# Shaping a Nanobody Against a Hymenobacter Protein

How can a binder cover oily side chains without stranding the charges beside them? Burying nonpolar surface is generally favorable, but taking water from a charged group is costly unless a partner replaces it. This is the problem posed by a helical site on a gamma-glutamylcyclotransferase AIG2-like domain-containing protein from Hymenobacter, where acidic and hydrophobic residues sit side by side.

Target sequence: MLGHLQFRALSPDEQTAYVFIYGTYLAQRYELEYGINLYHLDTFFCEVWVCQVQSEVVRLRSFTSRQPLLPYAALVRLPAL

Starting nanobody: QVQLVESGGGLVRPGGSLRLSCAASGSTLRIYVFGWYRQAPGKQRELVARILGESIIDYADSVKGRFTISRDNAKNAVYLQMNSLKPEDTAVYYCNARSVRRTLEDYWGQGTQVTVSS

Predicted structure:
């Protein structure tokens, strides 16, 4: 498993492939026209942002802090890092 | 949209070596993941080796230290060097590629037979 810094050094497409292969899906939320899928990756989390109109991945947001998890707190039990 | 063609299979004695090749053609721009899988008669297909990008590599425990996956991005090709072959390695070996567009998309070759026998 890559650490967060090593993961961030990957290109966006490589990050997307990594998340789909090694990530554990936890939750989904919606924001405007985006569906946002949350994954756990051993020592960090990653959101995969999908444009619902075009069905495309448009953004990845990886993090180790808890604040980005707040929108998900009412939906699922979140693992510790 | 992606075609995968394996080659390099055959009959080899225990302790021998083979090198499998897989050439990808078609819409190959976004292929970031290659893998080799194998299926022996009466068994489920299993992962042998996978490479993501140039450096993220996984091997099945049964082949660690004996098999090496590599890729040549200029040729859109992936290789499996198989050393110290054992009868237990006898199987049909399949090439797999995964592209990143909207999601991960799987593509499979037709397979190549590897037989390790006295």
């Amino acid at each position: 498993m890559l650490g967060h810094l090593q993961f961030r050094a990957l290109s966006p497409d490589e990050q997307t492939a990594y998340v789909f292969i090694y990530g554990t899906y936890l939750a989904q939320r919606y924001e405007l026209e985006y569906g946002i899928n949350l994954y756990h990756l051993d020592t960090f989390f990653c959101e995969v942002w999908v444009c619902q109109v075009q069905s495309e991945v448009v953004r990845l947001r990886s993090f180790t802090s808890r604040q980005p998890l707040l929108p998900y707190a009412a939906l699922v039990r979140l693992p510790a890092l | 949209q992606v075609q995968l063609v394996e080659s390099g299979g055959g009959l080899v004695r225990p302790g021998g070596s083979l090198r499998l090749s897989c050439a990808a053609s078609g819409s190959t721009l976004r292929i970031y993941v290659f893998g080799w899988y194998r299926q022996a008669p009466g068994k489920q297909r299993e992962l042998v080796a996978r490479i993501l990008g140039e450096s993220i590599i996984d091997y099945a425990d049964s082949v660690k230290g004996r098999f090496t996956i590599s890729r040549d991005n200029a040729k859109n090709a992936v290789y499996l060097q198989m050393n110290s072959l054992k009868p237990e390695d006898t199987a049909v070996y399949y090439c797999n590629a995964r592209s990143v567009r909207r999601t991960l998309e799987d593509y499979w070759g037709q397979g190549t037979q590897v037989t390790v026998s006295s």

All structures and binding effects here are computed, and none is measured. Numbering runs sequentially along each chain, without an antibody scheme. Substitutions are always in the nanobody's binding loops, CDR1 to CDR3, and each variant is compared with the working design, the best so far.

## Variant 1

Problem: In CDR1, Tyr32 hydrogen-bonds to target Asp13 and lies against Asp13 and Glu14. In CDR2, Arg50 touches target Ile21. What follows from changing tyrosine 32 to aspartate and arginine 50 to isoleucine?

Solution: The variant ranks lower, with no reliable binding geometry. An aspartate beside two target acids may be repelled, but either substitution could be responsible.

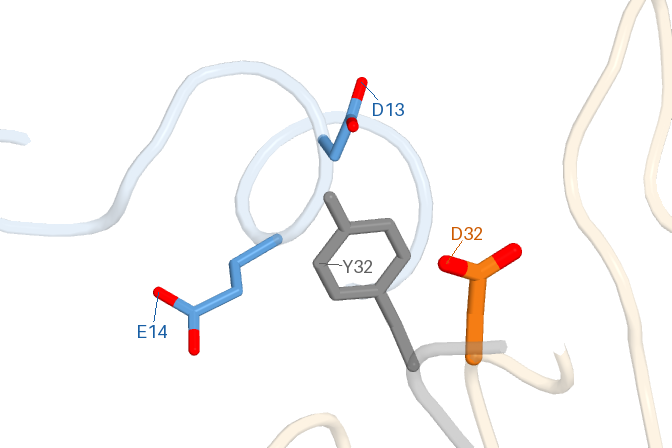
Tyrosine 32 to aspartate near target Asp13 and Glu14, with the old side chain gray, the new one orange and target residues blue. In every panel, a dashed line is a polar contact in that particular model; the text goes by what most predictions agree on, which may be fewer bonds.

## Variant 2

Problem: Val33 in CDR1 rests on target Ile21. What does valine 33 to isoleucine, one extra carbon, do?

Solution: Predicted affinity decreases. The complex cannot be modelled with confidence, so no contacts explain the result.

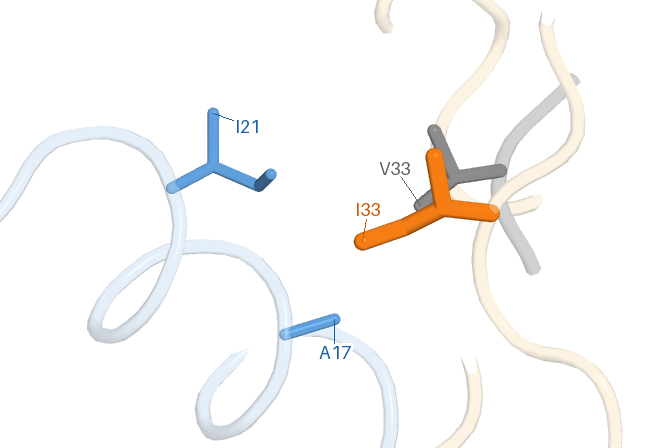
Valine 33 to isoleucine, with target Ala17 and Ile21.

## Variant 3

Problem: Ile31 in CDR1 has no lasting contact, and Thr103 in CDR3 grazes target Phe20. How do isoleucine 31 to serine and threonine 103 to leucine fare?

Solution: The calculation favors the pair, and this becomes the working design. Ser31 only brushes target Asp13, while Leu103 nestles against target Phe20, Val50, Ser55 and Val57 and forms a backbone hydrogen bond with that serine.

The nanobody shifts. Its Arg30 and Tyr32 let go of Asp13, while CDR2 gains contacts with target Glu14 and Ile21. Leucine plausibly suits the nonpolar patch between helix and strands, though neither substitution is tested alone.

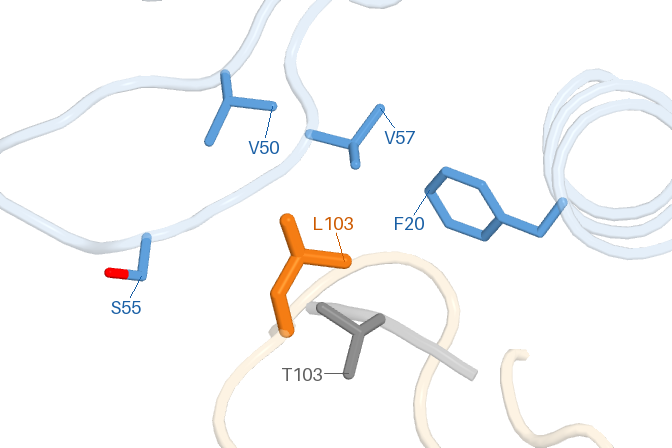
Threonine 103 to leucine, with target Phe20, Val50, Ser55 and Val57.

## Variant 4

Problem: Arg98 in CDR3 has no steady hold on the target. What comes of arginine 98 to phenylalanine?

Solution: This variant is expected to be a weaker binder. The ring scarcely reaches target Phe20, and the nanobody's Leu52 loses touch with target Glu14. Perhaps the marginal gain cannot offset that loss.

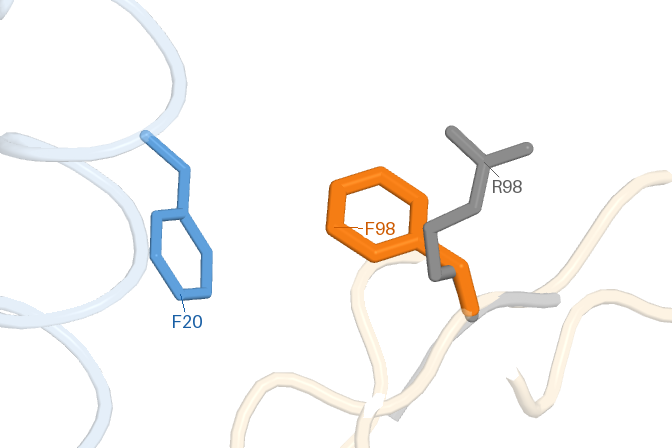
Arginine 98 to phenylalanine, with target Phe20.

## Variant 5

Problem: In CDR3, Arg101 now forms a salt bridge with target Asp13 and a backbone hydrogen bond with target Val57. Leu104 leans on target Ser55. What happens with arginine 101 to leucine and leucine 104 to glutamine?

Solution: Predicted affinity decreases sharply, and no dependable complex emerges. Losing the salt bridge is a likely cause, but the two substitutions are confounded.

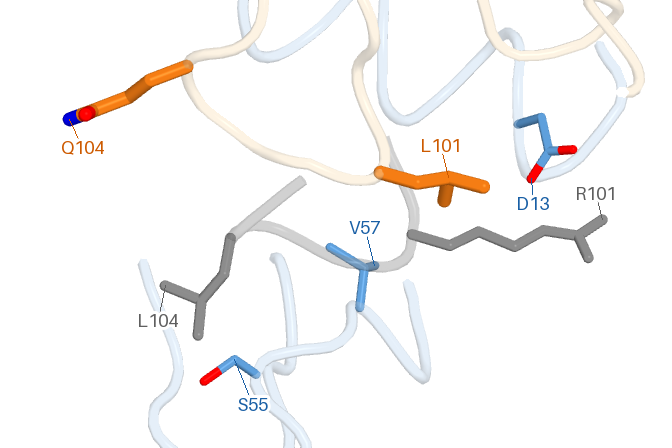
Arginine 101 to leucine and leucine 104 to glutamine, with target Asp13, Ser55 and Val57.

## Variant 6

Problem: Arg101 engages target Asp13 through its side chain and Val57 through its backbone. What does arginine 101 to alanine do alone?

Solution: It is strongly disfavored by the calculation, again without a trustworthy pose. Alanine keeps the same backbone groups, so the long, positive side chain appears to be what matters.

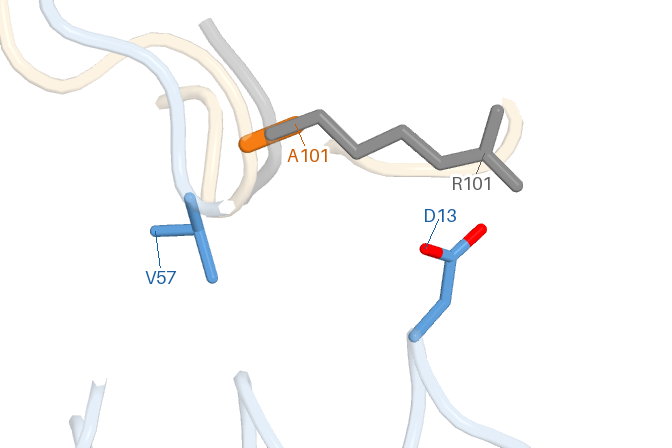
Arginine 101 to alanine, with target Asp13 and Val57.

## Variant 7

Problem: Leu52 in CDR2 lies on target Asp13, Glu14 and Ala17. How does the helix receive leucine 52 to phenylalanine?

Solution: The variant is expected to be a much stronger binder and becomes the working design. The ring touches the same three residues. Nanobody Val33 gains contact with target Ala17 and Ile21, and Arg50 hydrogen-bonds to the Ile21 backbone, although nanobody Ser55 loses a hydrogen bond to Glu14. A broad ring probably covers small Ala17 and the carbon portions of the acids more fully than leucine does.

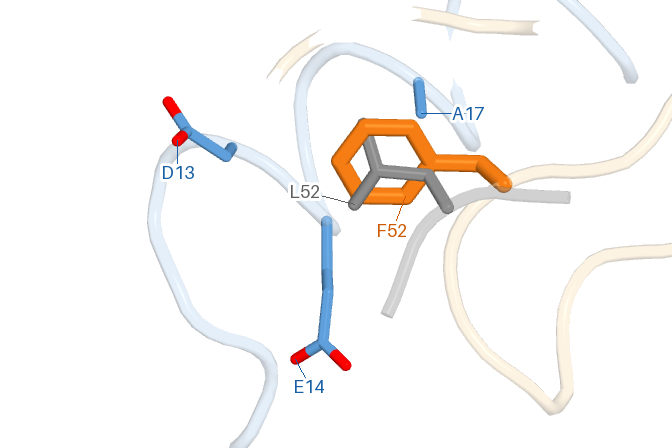
Leucine 52 to phenylalanine, with target Asp13, Glu14 and Ala17.

## Variant 8

Problem: Ile56 in CDR2 touches target Glu14 and Tyr18. What is the effect of isoleucine 56 to phenylalanine?

Solution: Predicted affinity is essentially unchanged, so isoleucine stays. The ring additionally reaches target Leu10 and Tyr22, and nanobody Arg50 gains a hydrogen bond to the target Phe20 backbone. More contacts need not mean a better design.

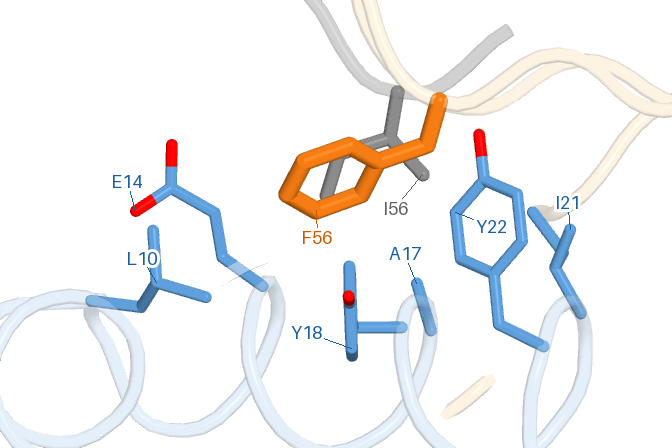
Isoleucine 56 to phenylalanine, with target Leu10, Glu14, Tyr18 and Tyr22.

## Variant 9

Problem: Val33 now sits against target Ala17 and Ile21. What does valine 33 to isoleucine do in this setting?

Solution: It is computed to be favorable and joins the working design. Ile33 keeps both contacts and extends to target Phe20. The same substitution ranked lower in variant 2, so the shifted pose and Phe52 may have created a space that the extra carbon can fill.

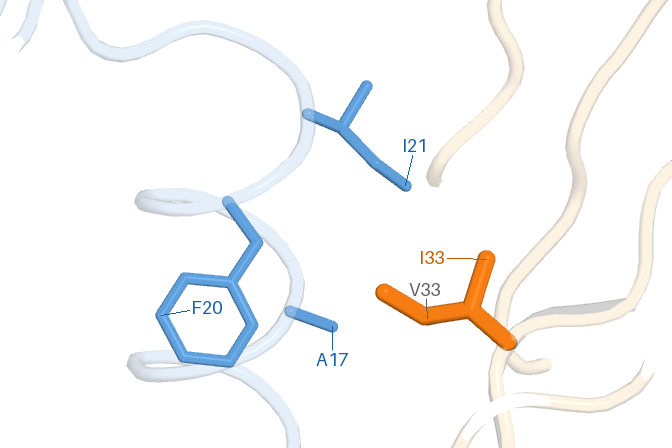
Valine 33 to isoleucine, with target Ala17, Phe20 and Ile21.

## Variant 10

Problem: Arg98 still lacks a regular partner. How does arginine 98 to phenylalanine fare now?

Solution: It ranks about level and is not kept. The ring now settles against target Phe20, which may offset the cost seen in variant 4 without bringing a net gain.

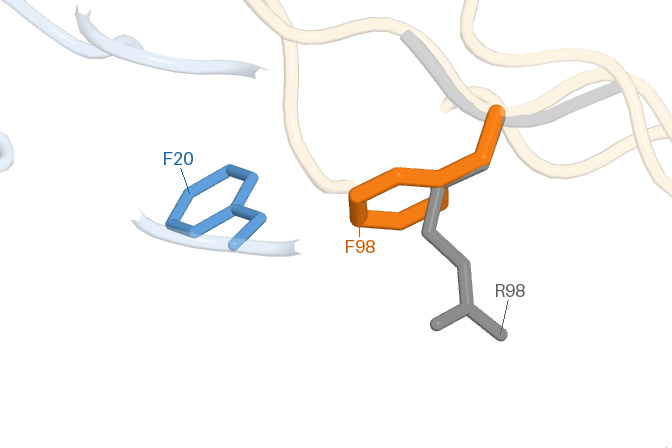
Arginine 98 to phenylalanine, with target Phe20.

## Variant 11

Problem: Ser99 in CDR3 makes no persistent contact. Does serine 99 to asparagine matter?

Solution: The calculation is indifferent, and serine remains. Asn99 also stays clear of the target. Nanobody Ser31 gains a hydrogen bond to target Asp13 while Arg101 loses its packing there, possibly an even trade.

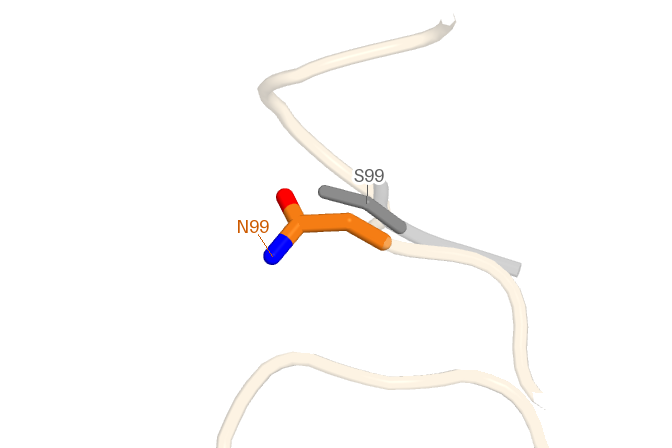
Serine 99 to asparagine, with no target residue close enough to draw.

## Variant 12

Problem: Glu105 in CDR3 has no stable contact either. What about glutamate 105 to aspartate?

Solution: Predicted affinity holds steady, and the working design stands. The shorter acid keeps the charge and likewise finds no partner.

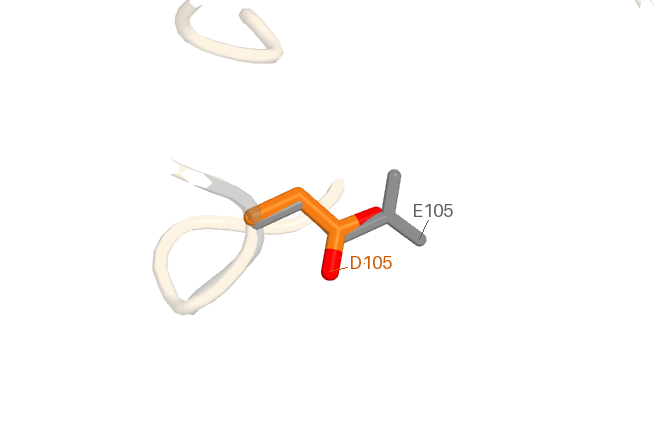
Glutamate 105 to aspartate, with no target residue nearby.

## Variant 13

Problem: Thr28 in CDR1 lies outside the interface. What follows from threonine 28 to asparagine?

Solution: The ranking barely moves, so threonine stays. Asn28 remains out of contact, and a new salt bridge between nanobody Arg102 and target Glu56 brings no evident benefit.

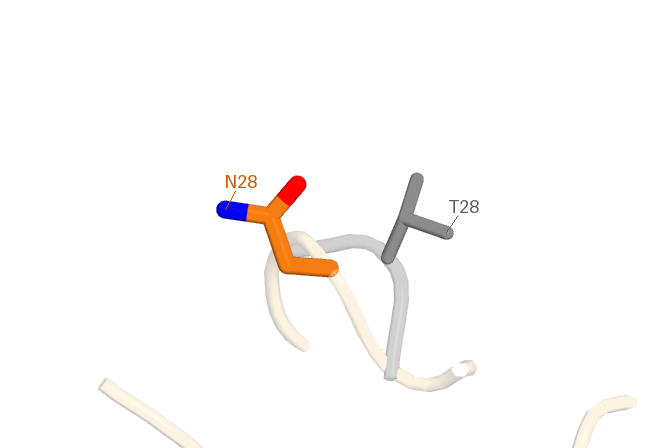
Threonine 28 to asparagine, with no target residue in range.

## Variant 14

Problem: Phe52 covers target Asp13, Glu14 and Ala17, while Arg101 packs and pairs with Asp13 and bonds to target Val57. What results from phenylalanine 52 to asparagine with arginine 101 to lysine?

Solution: The variant ranks far lower. Lys101 keeps the salt bridge and backbone bond but not the packing. Asn52 touches only Ala17, and nanobody Ile56 loses target Tyr22. Poorer coverage of the helix is a likely reason, though the cost cannot be divided between the substitutions.

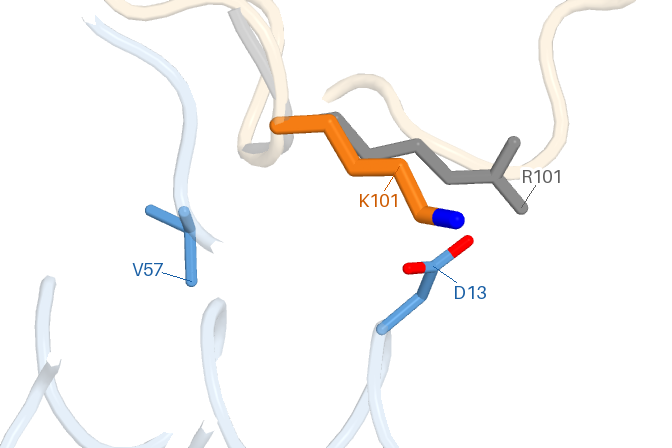
Arginine 101 to lysine, with target Asp13 and Val57.

## Variant 15

Problem: Phe52 lies against two target acids, Asp13 and Glu14, as well as Ala17. How does phenylalanine 52 to arginine fare?

Solution: It is computed to be highly unfavorable, and the binding geometry becomes uncertain. Despite the neighboring acids, this position seems to need a nonpolar face more than a complementary charge.

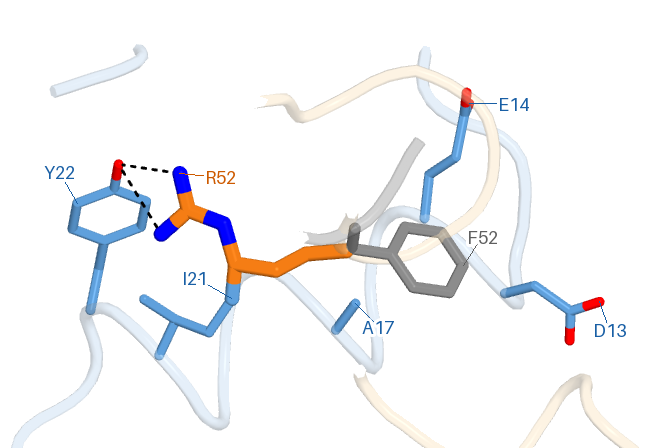
Phenylalanine 52 to arginine, with target Asp13, Glu14, Ala17, Ile21 and Tyr22.

## Variant 16

Problem: The nanobody's Ser55, in CDR2, and Ser99 both lack steady contacts. What do serine 55 to aspartate and serine 99 to asparagine do together?

Solution: Predicted affinity stays much the same, and neither is adopted. Asp55 just skims target Tyr22, Asn99 remains free, and the trade at target Asp13 from variant 11 recurs. Both positions seem peripheral.

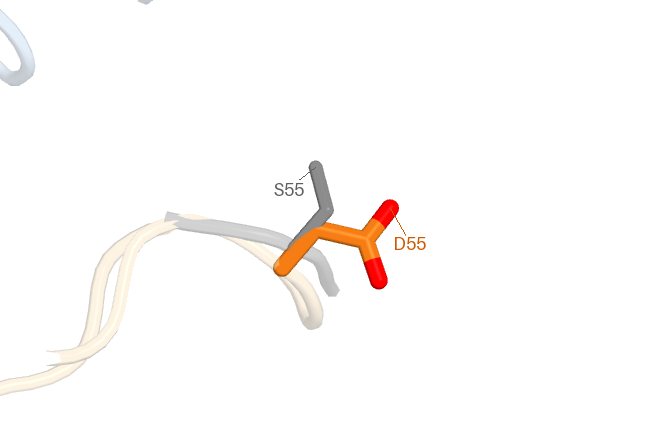
Serine 55 to aspartate, with no target residue close enough to show.

## Variant 17

Problem: Arg30, once paired with target Asp13, is now as unengaged as Ser99. What happens with arginine 30 to glycine and serine 99 to asparagine?

Solution: The variant ranks alongside the working design, which is retained. Neither new residue holds the target, and the same trade at Asp13 appears. Arg30 seems dispensable in this pose.

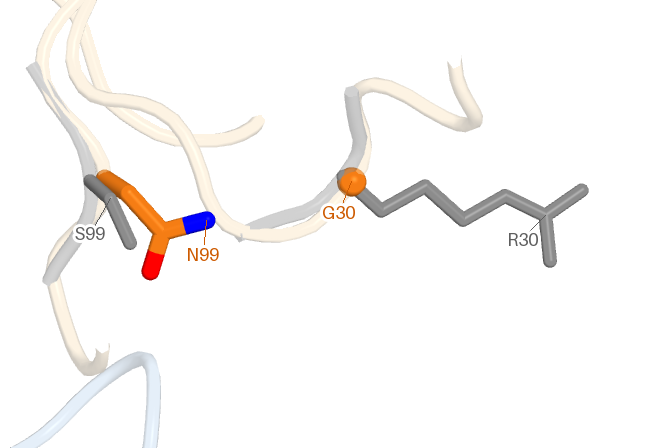
Arginine 30 to glycine and serine 99 to asparagine, with no target residue nearby.

## Variant 18

Problem: Arg50 touches target Ile21, and Val100 in CDR3 rests on target Asp13, Thr16 and Ala17. What is the effect of arginine 50 to asparagine with valine 100 to methionine?

Solution: A much weaker binder is expected. Asn50 still touches Ile21, Met100 adds target Phe20, and nanobody Asp58 gains target Tyr22, while Arg101 loses its packing on Asp13. Methionine might crowd Arg101, but the contacts do not explain so large a drop or single out either substitution.

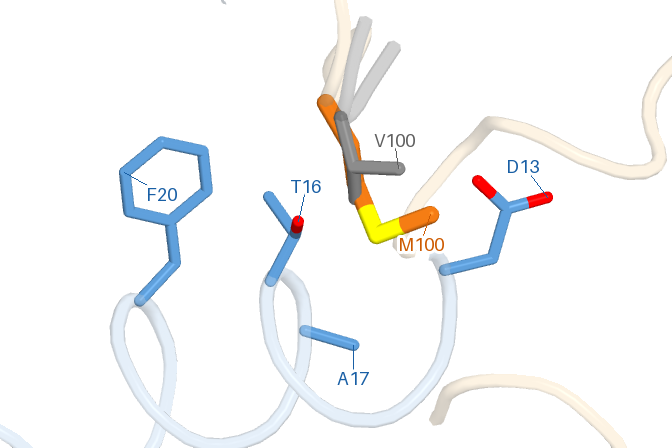
Valine 100 to methionine, with target Asp13, Thr16, Ala17 and Phe20.

## Variant 19

Problem: Phe52 covers target Asp13, Glu14 and Ala17, and Leu103 lies among target Phe20, Val50 and Val57. What comes of phenylalanine 52 to tyrosine with leucine 103 to glutamate?

Solution: The calculation disfavors the pair. Tyr52 preserves the ring's contacts. Glu103 keeps Val50 and the backbone bond to target Ser55 and hydrogen-bonds to target Asn37, but gives up Phe20 and Val57. Nanobody Leu104 loses that serine, while Asp58, Arg98 and Arg102 gain contacts. A charge in the oily patch is the likelier cause, although tyrosine's hydroxyl may contribute.

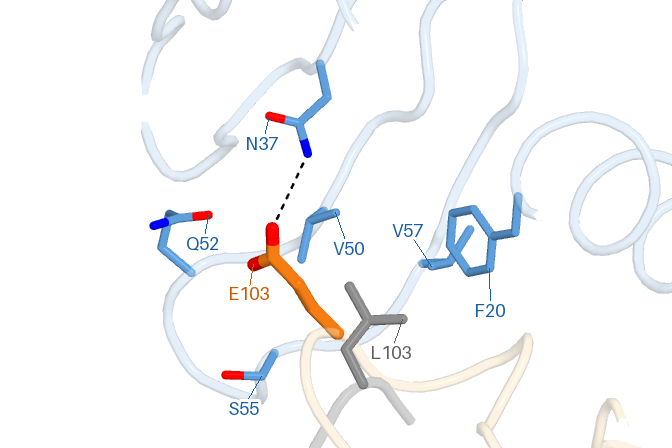
Leucine 103 to glutamate, with target Phe20, Asn37, Val50, Ser55 and Val57.

## What the target asks of a binder

The best design is variant 9, which carries isoleucine 31 to serine, valine 33 to isoleucine, leucine 52 to phenylalanine and threonine 103 to leucine. It ranks far above the starting nanobody, with a confidently predicted interface.

Final sequence: QVQLVESGGGLVRPGGSLRLSCAASGSTLRSYIFGWYRQAPGKQRELVARIFGESIIDYADSVKGRFTISRDNAKNAVYLQMNSLKPEDTAVYYCNARSVRRLLEDYWGQGTQVTVSS

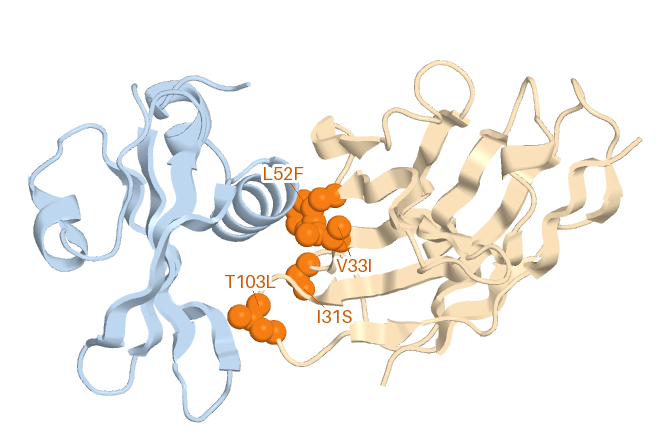
The final complex, with the target pale blue, the nanobody pale orange and side chains that differ from the start as orange spheres.

The predictions favor nonpolar cover for the target helix: phenylalanine at nanobody position 52 over Asp13, Glu14 and Ala17, and, with the other substitutions in place, isoleucine at 33 against Ala17, Phe20 and Ile21. In CDR3 they favor arginine at 101, paired with target Asp13, and leucine at 103, among target Phe20, Val50 and Val57. Both also hydrogen-bond to the target's strands through their backbones.

Nanobody Arg50 and Val100 are best retained, though each is changed only alongside another residue. Substitutions tried at 28, 30, 55, 56, 99 and 105 make little predicted difference. The calculations argue against arginine at 52 or alanine at 101 and, less directly, against a small polar residue at 52 or an acid at 103.